# Side chain by side chain: a minibinder for 3-hydroxybutyryl-CoA dehydratase

The target, a bacterial 3-hydroxybutyryl-CoA dehydratase: MHPSQMPIVELLKVAVELQESGKRVKVLWQESESLAFLARGREYRSEFHLNPSDEVMFMVRGSMDLHYRKPEGGSDIAVIPEGGTIFTPTGIAHSPRFAPDAFVLVIERLRRPGELDRFRWFCPACDEFLHEEAVHVSDYRTDPVAGAYQRFYGDVAARTCKSCGTVMPDERL

The starting design, a 70-residue minibinder: MDVEERSRRYEERIREARFPHEGLELLRILRNFLKEAREALGPAAAEVLERHKREARELARELRRRGFLP

Predicted complex (target, then binder):
Amino acid sequence: MHPSQMPIVELLKVAVELQESGKRVKVLWQESESLAFLARGREYRSEFHLNPSDEVMFMVRGSMDLHYRKPEGGSDIAVIPEGGTIFTPTGIAHSPRFAPDAFVLVIERLRRPGELDRFRWFCPACDEFLHEEAVHVSDYRTDPVAGAYQRFYGDVAARTCKSCGTVMPDERL
Amino acid sequence: MDVEERSRRYEERIREARFPHEGLELLRILRNFLKEAREALGPAAAEVLERHKREARELARELRRRGFLP
Repeated sequence: MHPSQMPIVELLKVAVELQESGKRVKVLWQESESLAFLARGREYRSEFHLNPSDEVMFMVRGSMDLHYRKPEGGSDIAVIPEGGTIFTPTGIAHSPRFAPDAFVLVIERLRRPGELDRFRWFCPACDEFLHEEAVHVSDYRTDPVAGAYQRFYGDVAARTCKSCGTVMPDERL
Repeated sequence: MDVEERSRRYEERIREARFPHEGLELLRILRNFLKEAREALGPAAAEVLERHKREARELARELRRRGFLP
């Protein structure tokens, strides 16, 4: 038997830590083939994430509206109540929407060399594609996707629908 | 899934939307859902679908009054 540390994570204590610090994410582990983190909700987000990993999400506190892209186009919502879990396979672009006082446990696979996470934006009025960012994620503790968000939201031309002229708001405001 | 229950859920989220992109996105999702439900259920669902189509129009007017729509 390996005498190693299989530390027990008390998710509700981590949630309190995030709430009190104002931080959004705490990495619980990032080792072997596994990535896990607890995430605190946001008031505003609009990106859809295409993850090379499958995701398991568990609502530790509060509920989530998981927006997802349908294969035939458009999007829909899966509602995950407190204590609920969902499996989101790779290939389904998704956008987890949950309040700042709600918390989700996310379990994923670590990325392999050459794999890219993709973040996509669609016009909220007409669903026309706006923009995609592709990011190599190697260390989740460094907040590796922040630059992708900054590039999109800082570019008003990218946020402006070429079809209908609707402007996606800057979520950083 | 119950057409009534899902329609009311989308409608409630539209009323709660705090940002223009949220309101617009949800209204589109509701309208697409009602279209898909009509195609799947046919005339048996016509009364409930017409009721929720009227609610969607009301919500669009409400979003316009809030400045979320032109």

The target's site combined strands and loops. The strands offered hydrophobic Ile77 and Val79 among charged Asp65, Lys70, Asp76 and Arg97, while the loops contributed Glu43, Tyr44, Pro169 and the stretch from Pro124 to Asp127. The binder met this surface with two helices and their connecting loop.

Every structure and outcome here was computed, and none was measured in an assay. Each mutant was made from, and compared with, the running best.

## Mutant 1: R9I, R28H and E36H

In the starting binder, Arg9 on the first helix lay against target Val79. On the second helix, Arg28 formed a salt bridge with target Asp127 and hydrogen-bonded to the Pro124 backbone, while Glu36 paired with target Lys70. With all three substitutions, the binder ended up with better predicted binding and became the running best.

Ile9 only grazed Val79, His28 rested against target Cys126 and Asp127, and His36 had no stable partner. Binder Ile29 also reached target Ser75. Relief of charge repulsion may have helped, since Arg28 had been near target Arg69 and Glu36 near target Glu72, but this mutant alone could not apportion the credit.

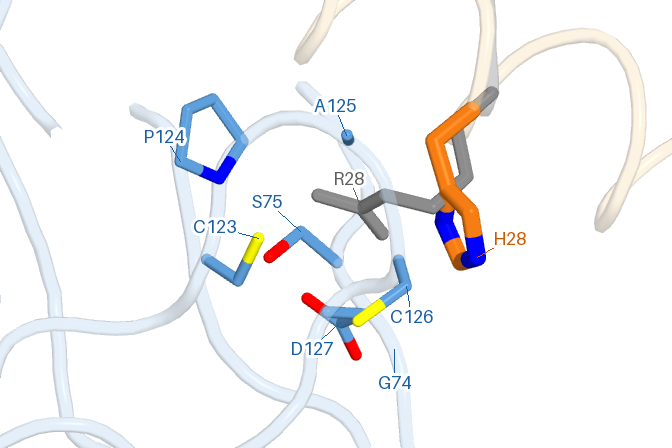
R28H, with the old side chain in gray, the new one in orange, and target residues including Pro124, Cys126 and Asp127 in blue. Here and below, any dashes link polar atoms that lie close in one sampled model; the text goes by what most predictions agree on, which may be fewer bonds.

## Mutant 2: Y10H, R18A and F19A

Binder Tyr10, on the first helix, hydrogen-bonded to target Asp76 and leaned on Ile77. In the binder's loop, Arg18 paired with target Glu43, and Phe19 covered target Glu43 and Tyr44. When all three were replaced, predicted binding worsened sharply.

The binder could not be placed reliably. The smaller side chains probably gave up useful contacts, though their separate effects were unresolved.

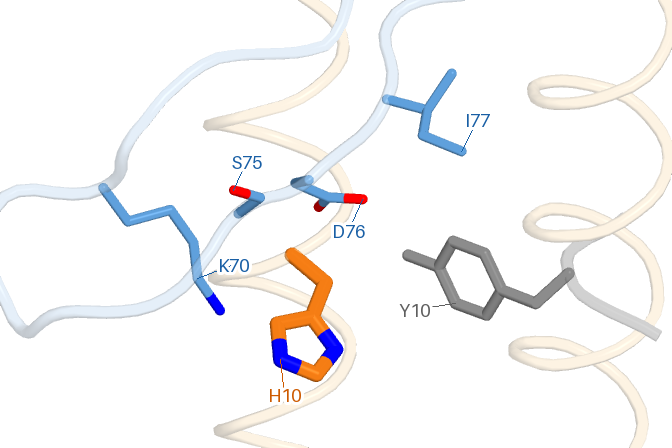
Y10H, overlaid on the earlier pose, near target Asp76 and Ile77.

## Mutant 3: H36E

Binder His36 had no lasting contact with the target. Bearing H36E, which restored the original glutamate, the binder was predicted to bind much less strongly.

Glu36 found no stable partner either, but the binder shifted and its Glu25 gained a hydrogen bond to target Tyr44. This reversal suggested that E36H had mattered in the first mutant, perhaps by removing a negative charge near target Glu72.

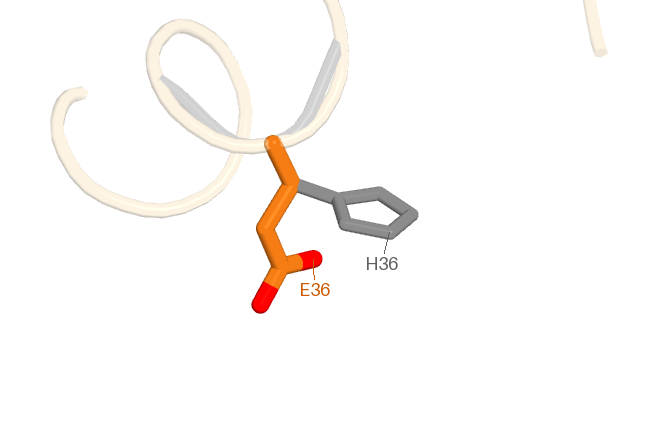
H36E, with the old binder overlaid on the new pose and no target residue near enough to draw.

## Mutant 4: I9L

Binder Ile9 only brushed target Val79. With I9L, the binder ended up binding better in the prediction, and this became the running best.

Leu9 settled against Val79. Leucine branches farther from the backbone than isoleucine, which probably let it meet the valine more fully. It also tends to suit helices better.

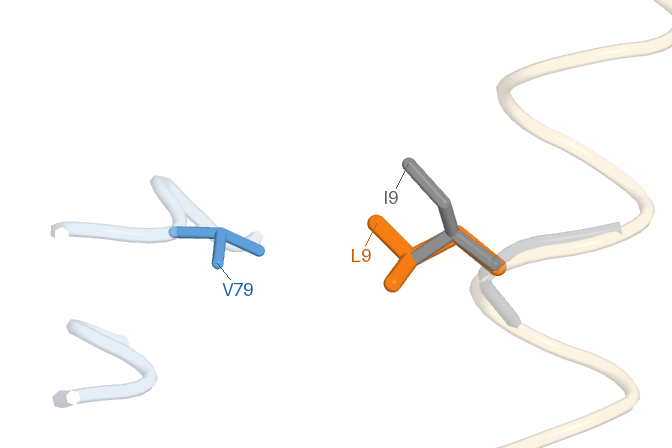
I9L beside target Val79.

## Mutant 5: H36E alongside Leu9

In the new running best, binder His36 lightly touched target Lys70. When H36E was introduced here, computed binding worsened greatly.

The binder took a different pose, with Glu36 lacking any steady contact. Repulsion from the acidic target surface remained a plausible cause.

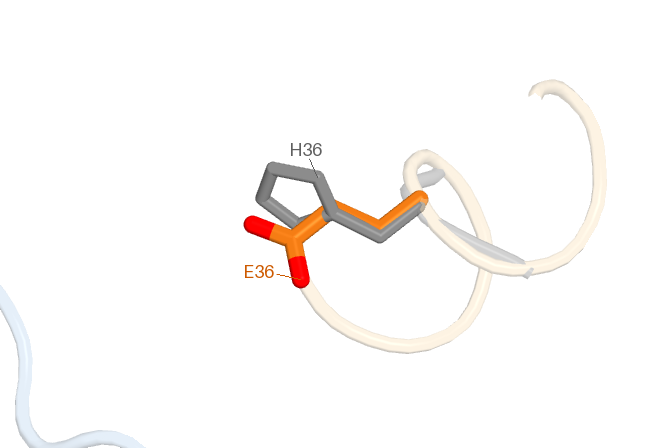
H36E, with the previous binder superimposed on the new pose and no target residue within drawing range.

## Mutant 6: H36K

Binder His36, at the fringe of target Lys70, was next exchanged for positively charged lysine. Bearing H36K, the binder was predicted to bind with about the same strength, and the running best kept histidine.

Lys36 held no stable contact. Avoiding a negative charge seemed to matter more here than making any particular interaction.

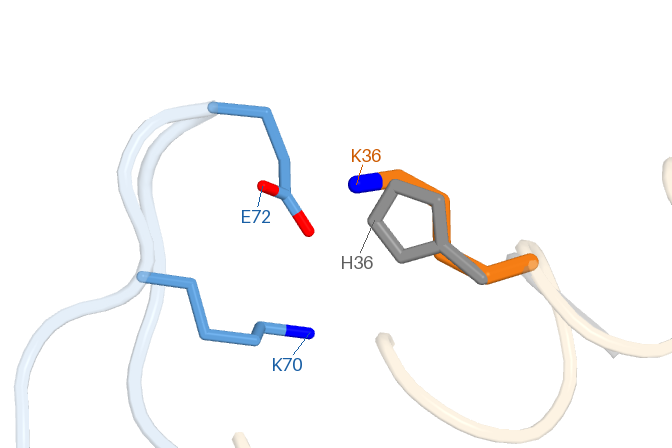
H36K near target Lys70 and Glu72.

## Mutant 7: I29S

Ile29, on the binder's second helix, nestled against target Ser75 and Ile77. With I29S, predicted binding ended up far worse.

Ser29 hydrogen-bonded to Ser75 but no longer reached Ile77. The polar contact apparently could not replace the hydrophobic packing.

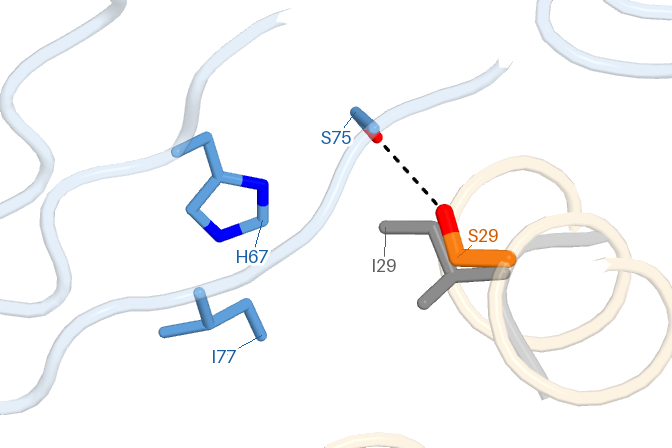
I29S with target His67, Ser75 and Ile77.

## Mutant 8: F19G

Phe19 in the binder's loop lay across target Glu43 and Tyr44. When F19G removed its side chain, predicted binding roughly held, and the substitution was not carried forward.

Gly19 made no steady contact, and binder Glu25 lost its hold on target Pro124. However, binder His21 gained contacts with target Ser46 and Met168, plus a backbone hydrogen bond to Glu171, which may have offset the losses.

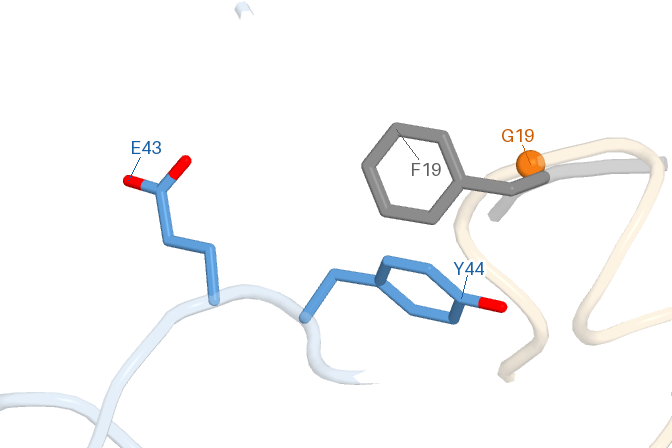
F19G beside target Glu43 and Tyr44.

## Mutant 9: I29Y

Binder Ile29, in contact with target Ser75 and Ile77, was this time enlarged to tyrosine. Bearing I29Y, the binder was expected to bind less strongly.

Tyr29 kept those neighbors and added packing and a hydrogen bond with target His67. Elsewhere, binder His21 gained a hydrogen bond to the target's Arg45 backbone, while binder Glu22 left target Tyr44. The bulky ring may have disturbed the fit, though the contacts did not clearly explain the decline.

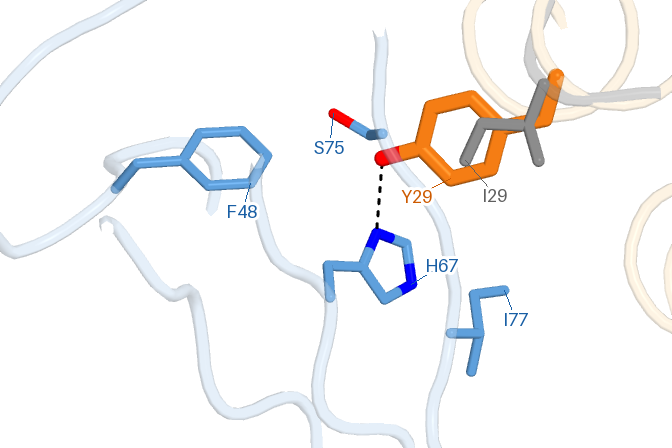
I29Y among target Phe48, His67, Ser75 and Ile77.

## Mutant 10: L26R

Leu26, on the binder's second helix, only skimmed target His67 and Ile77. With L26R, modelled binding ended up far worse.

No reliable pose emerged. A long, charged arginine may have been hard to accommodate beside Ile77, or may have upset the binder's own packing.

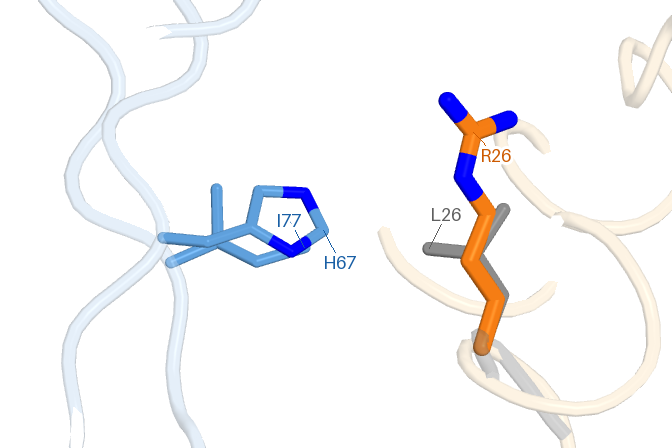
L26R, overlaid on the earlier pose, near target His67 and Ile77.

## Mutant 11: E25T

Glu25, on the binder's second helix, formed a salt bridge with target Arg97. It also lay against target Pro124, their backbones joined by a hydrogen bond. Following E25T, predicted binding worsened steeply.

The binder sat differently, with Thr25 against target Pro169. Because F19G had shed the same Pro124 contacts with little net effect, the lost salt bridge seemed the likelier cause.

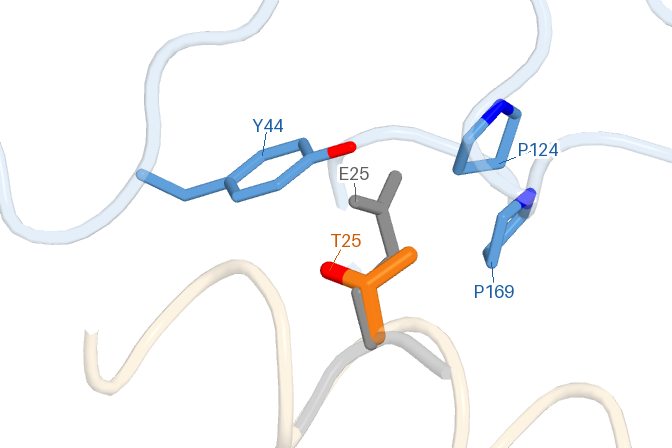
E25T, with the old binder overlaid on the new pose, near target Tyr44, Pro124 and Pro169.

## Mutant 12: H21Y

His21, early in the binder's second helix, sat among target Tyr44, Pro124 and Pro169. Bearing H21Y, the binder was predicted to bind far less strongly.

In a different pose, Tyr21 touched target Glu43, Tyr44 and Leu173. The larger ring probably did not fit the space beside the prolines.

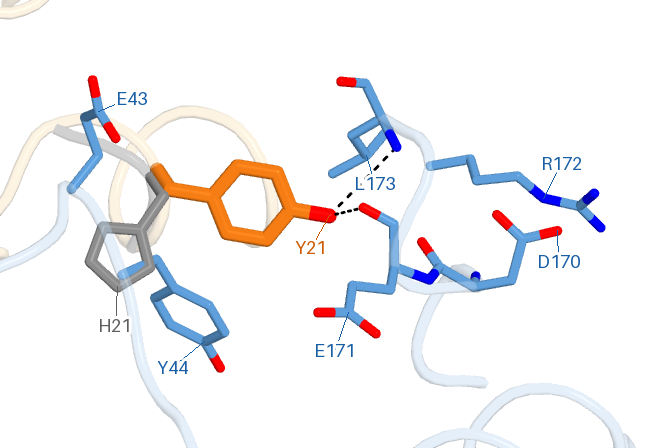
H21Y, with the old binder overlaid on the new pose, near target residues including Glu43, Tyr44 and Leu173.

## Mutant 13: Y10N

Binder Tyr10 combined a hydrogen bond to target Asp76 with packing against Ile77. With Y10N, computed binding ended up much worse.

Asn10 scarcely reached Ile77. Binder Arg13 traded its packing against target Asp65 for Ile77, binder Leu9 left target Val79, and binder Arg6 lost a hydrogen bond to the Ile77 backbone. Tyrosine thus appeared to help seat the whole first helix.

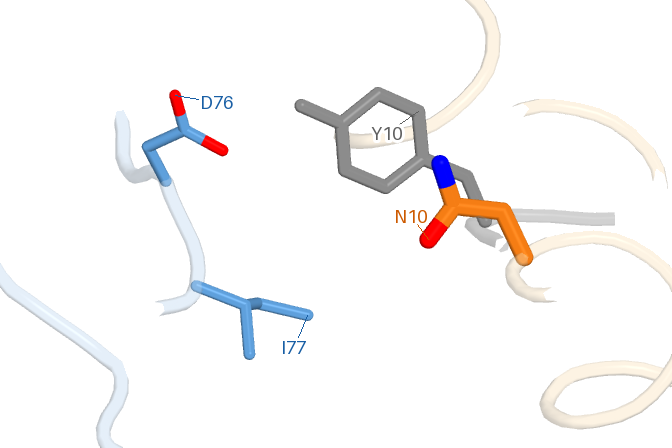
Y10N with target Asp76 and Ile77.

## Mutant 14: L9Q, R13K and R18V

Binder Leu9 touched target Val79, binder Arg13 lay along target Asp65 in a salt bridge, and binder Arg18 paired with target Glu43. Under these substitutions, predicted binding worsened greatly.

The pose shifted. Lys13 kept the salt bridge without the packing, while Gln9 and Val18 had no stable partners. Binder Arg6 and Tyr10 also lost contact with target Ile77. Any of the substitutions could have contributed.

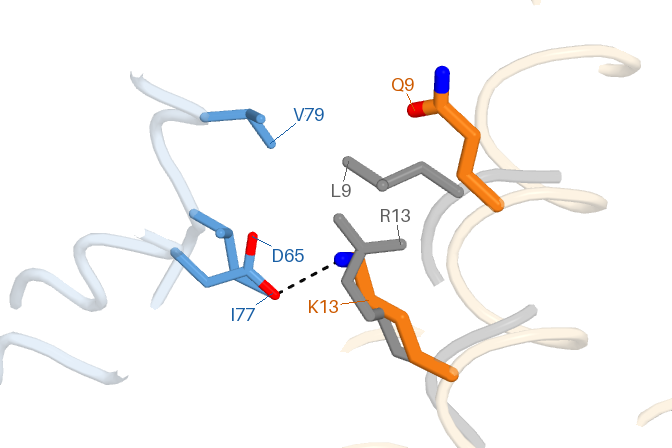
R13K and L9Q with target Asp65, Ile77 and Val79.

## Mutant 15: R18Y

Arg18 reached from the binder's loop to form a salt bridge with target Glu43. Bearing R18Y, the binder was predicted to bind much more weakly.

Its position on the target was uncertain. Losing the positive charge was a likely cause, consistent with the combined mutants that put alanine or valine here.

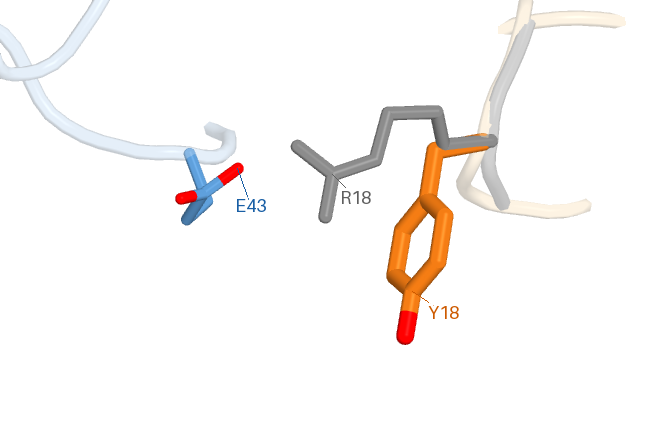
R18Y, overlaid on the earlier pose, beside target Glu43.

## The best design

Mutant 4 ranked highest overall: MDVEERSRLYEERIREARFPHEGLELLHILRNFLKHAREALGPAAAEVLERHKREARELARELRRRGFLP

It differed from the start by R9L, R28H and E36H. Its predicted binding was far better, and its interface was modelled with confidence.

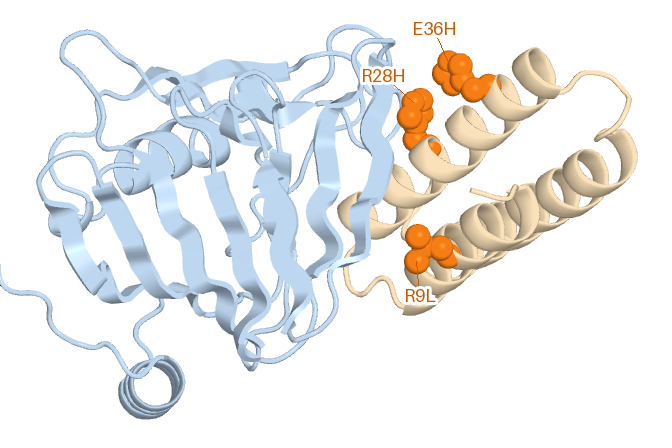
The final complex, with the target in pale blue, the binder in pale orange and side chains that differ from the start as orange spheres.

## What this target wants from a binder

Along the target's strands, the predictions favored well-fitted hydrophobic side chains: binder Leu9 against target Val79, and binder Tyr10 and Ile29 against target Ile77, with the tyrosine also hydrogen-bonding to Asp76. Beside the target's loop prolines, they preferred a compact histidine at binder position 21.

They also favored complementary charges, particularly binder Arg18 with target Glu43 and binder Glu25 with target Arg97. Binder Arg6, Arg13 and His28 met target Asp76, Asp65 and Asp127, respectively, though none was varied alone. Binder position 19 tolerated glycine, and position 36 accepted histidine or lysine.

The predictions argued against glutamate at binder position 36, arginine at 26, threonine at 25 and an uncharged residue at 18. They likewise disfavored small polar side chains at 10 or 29, and a bulky tyrosine at 21 or 29.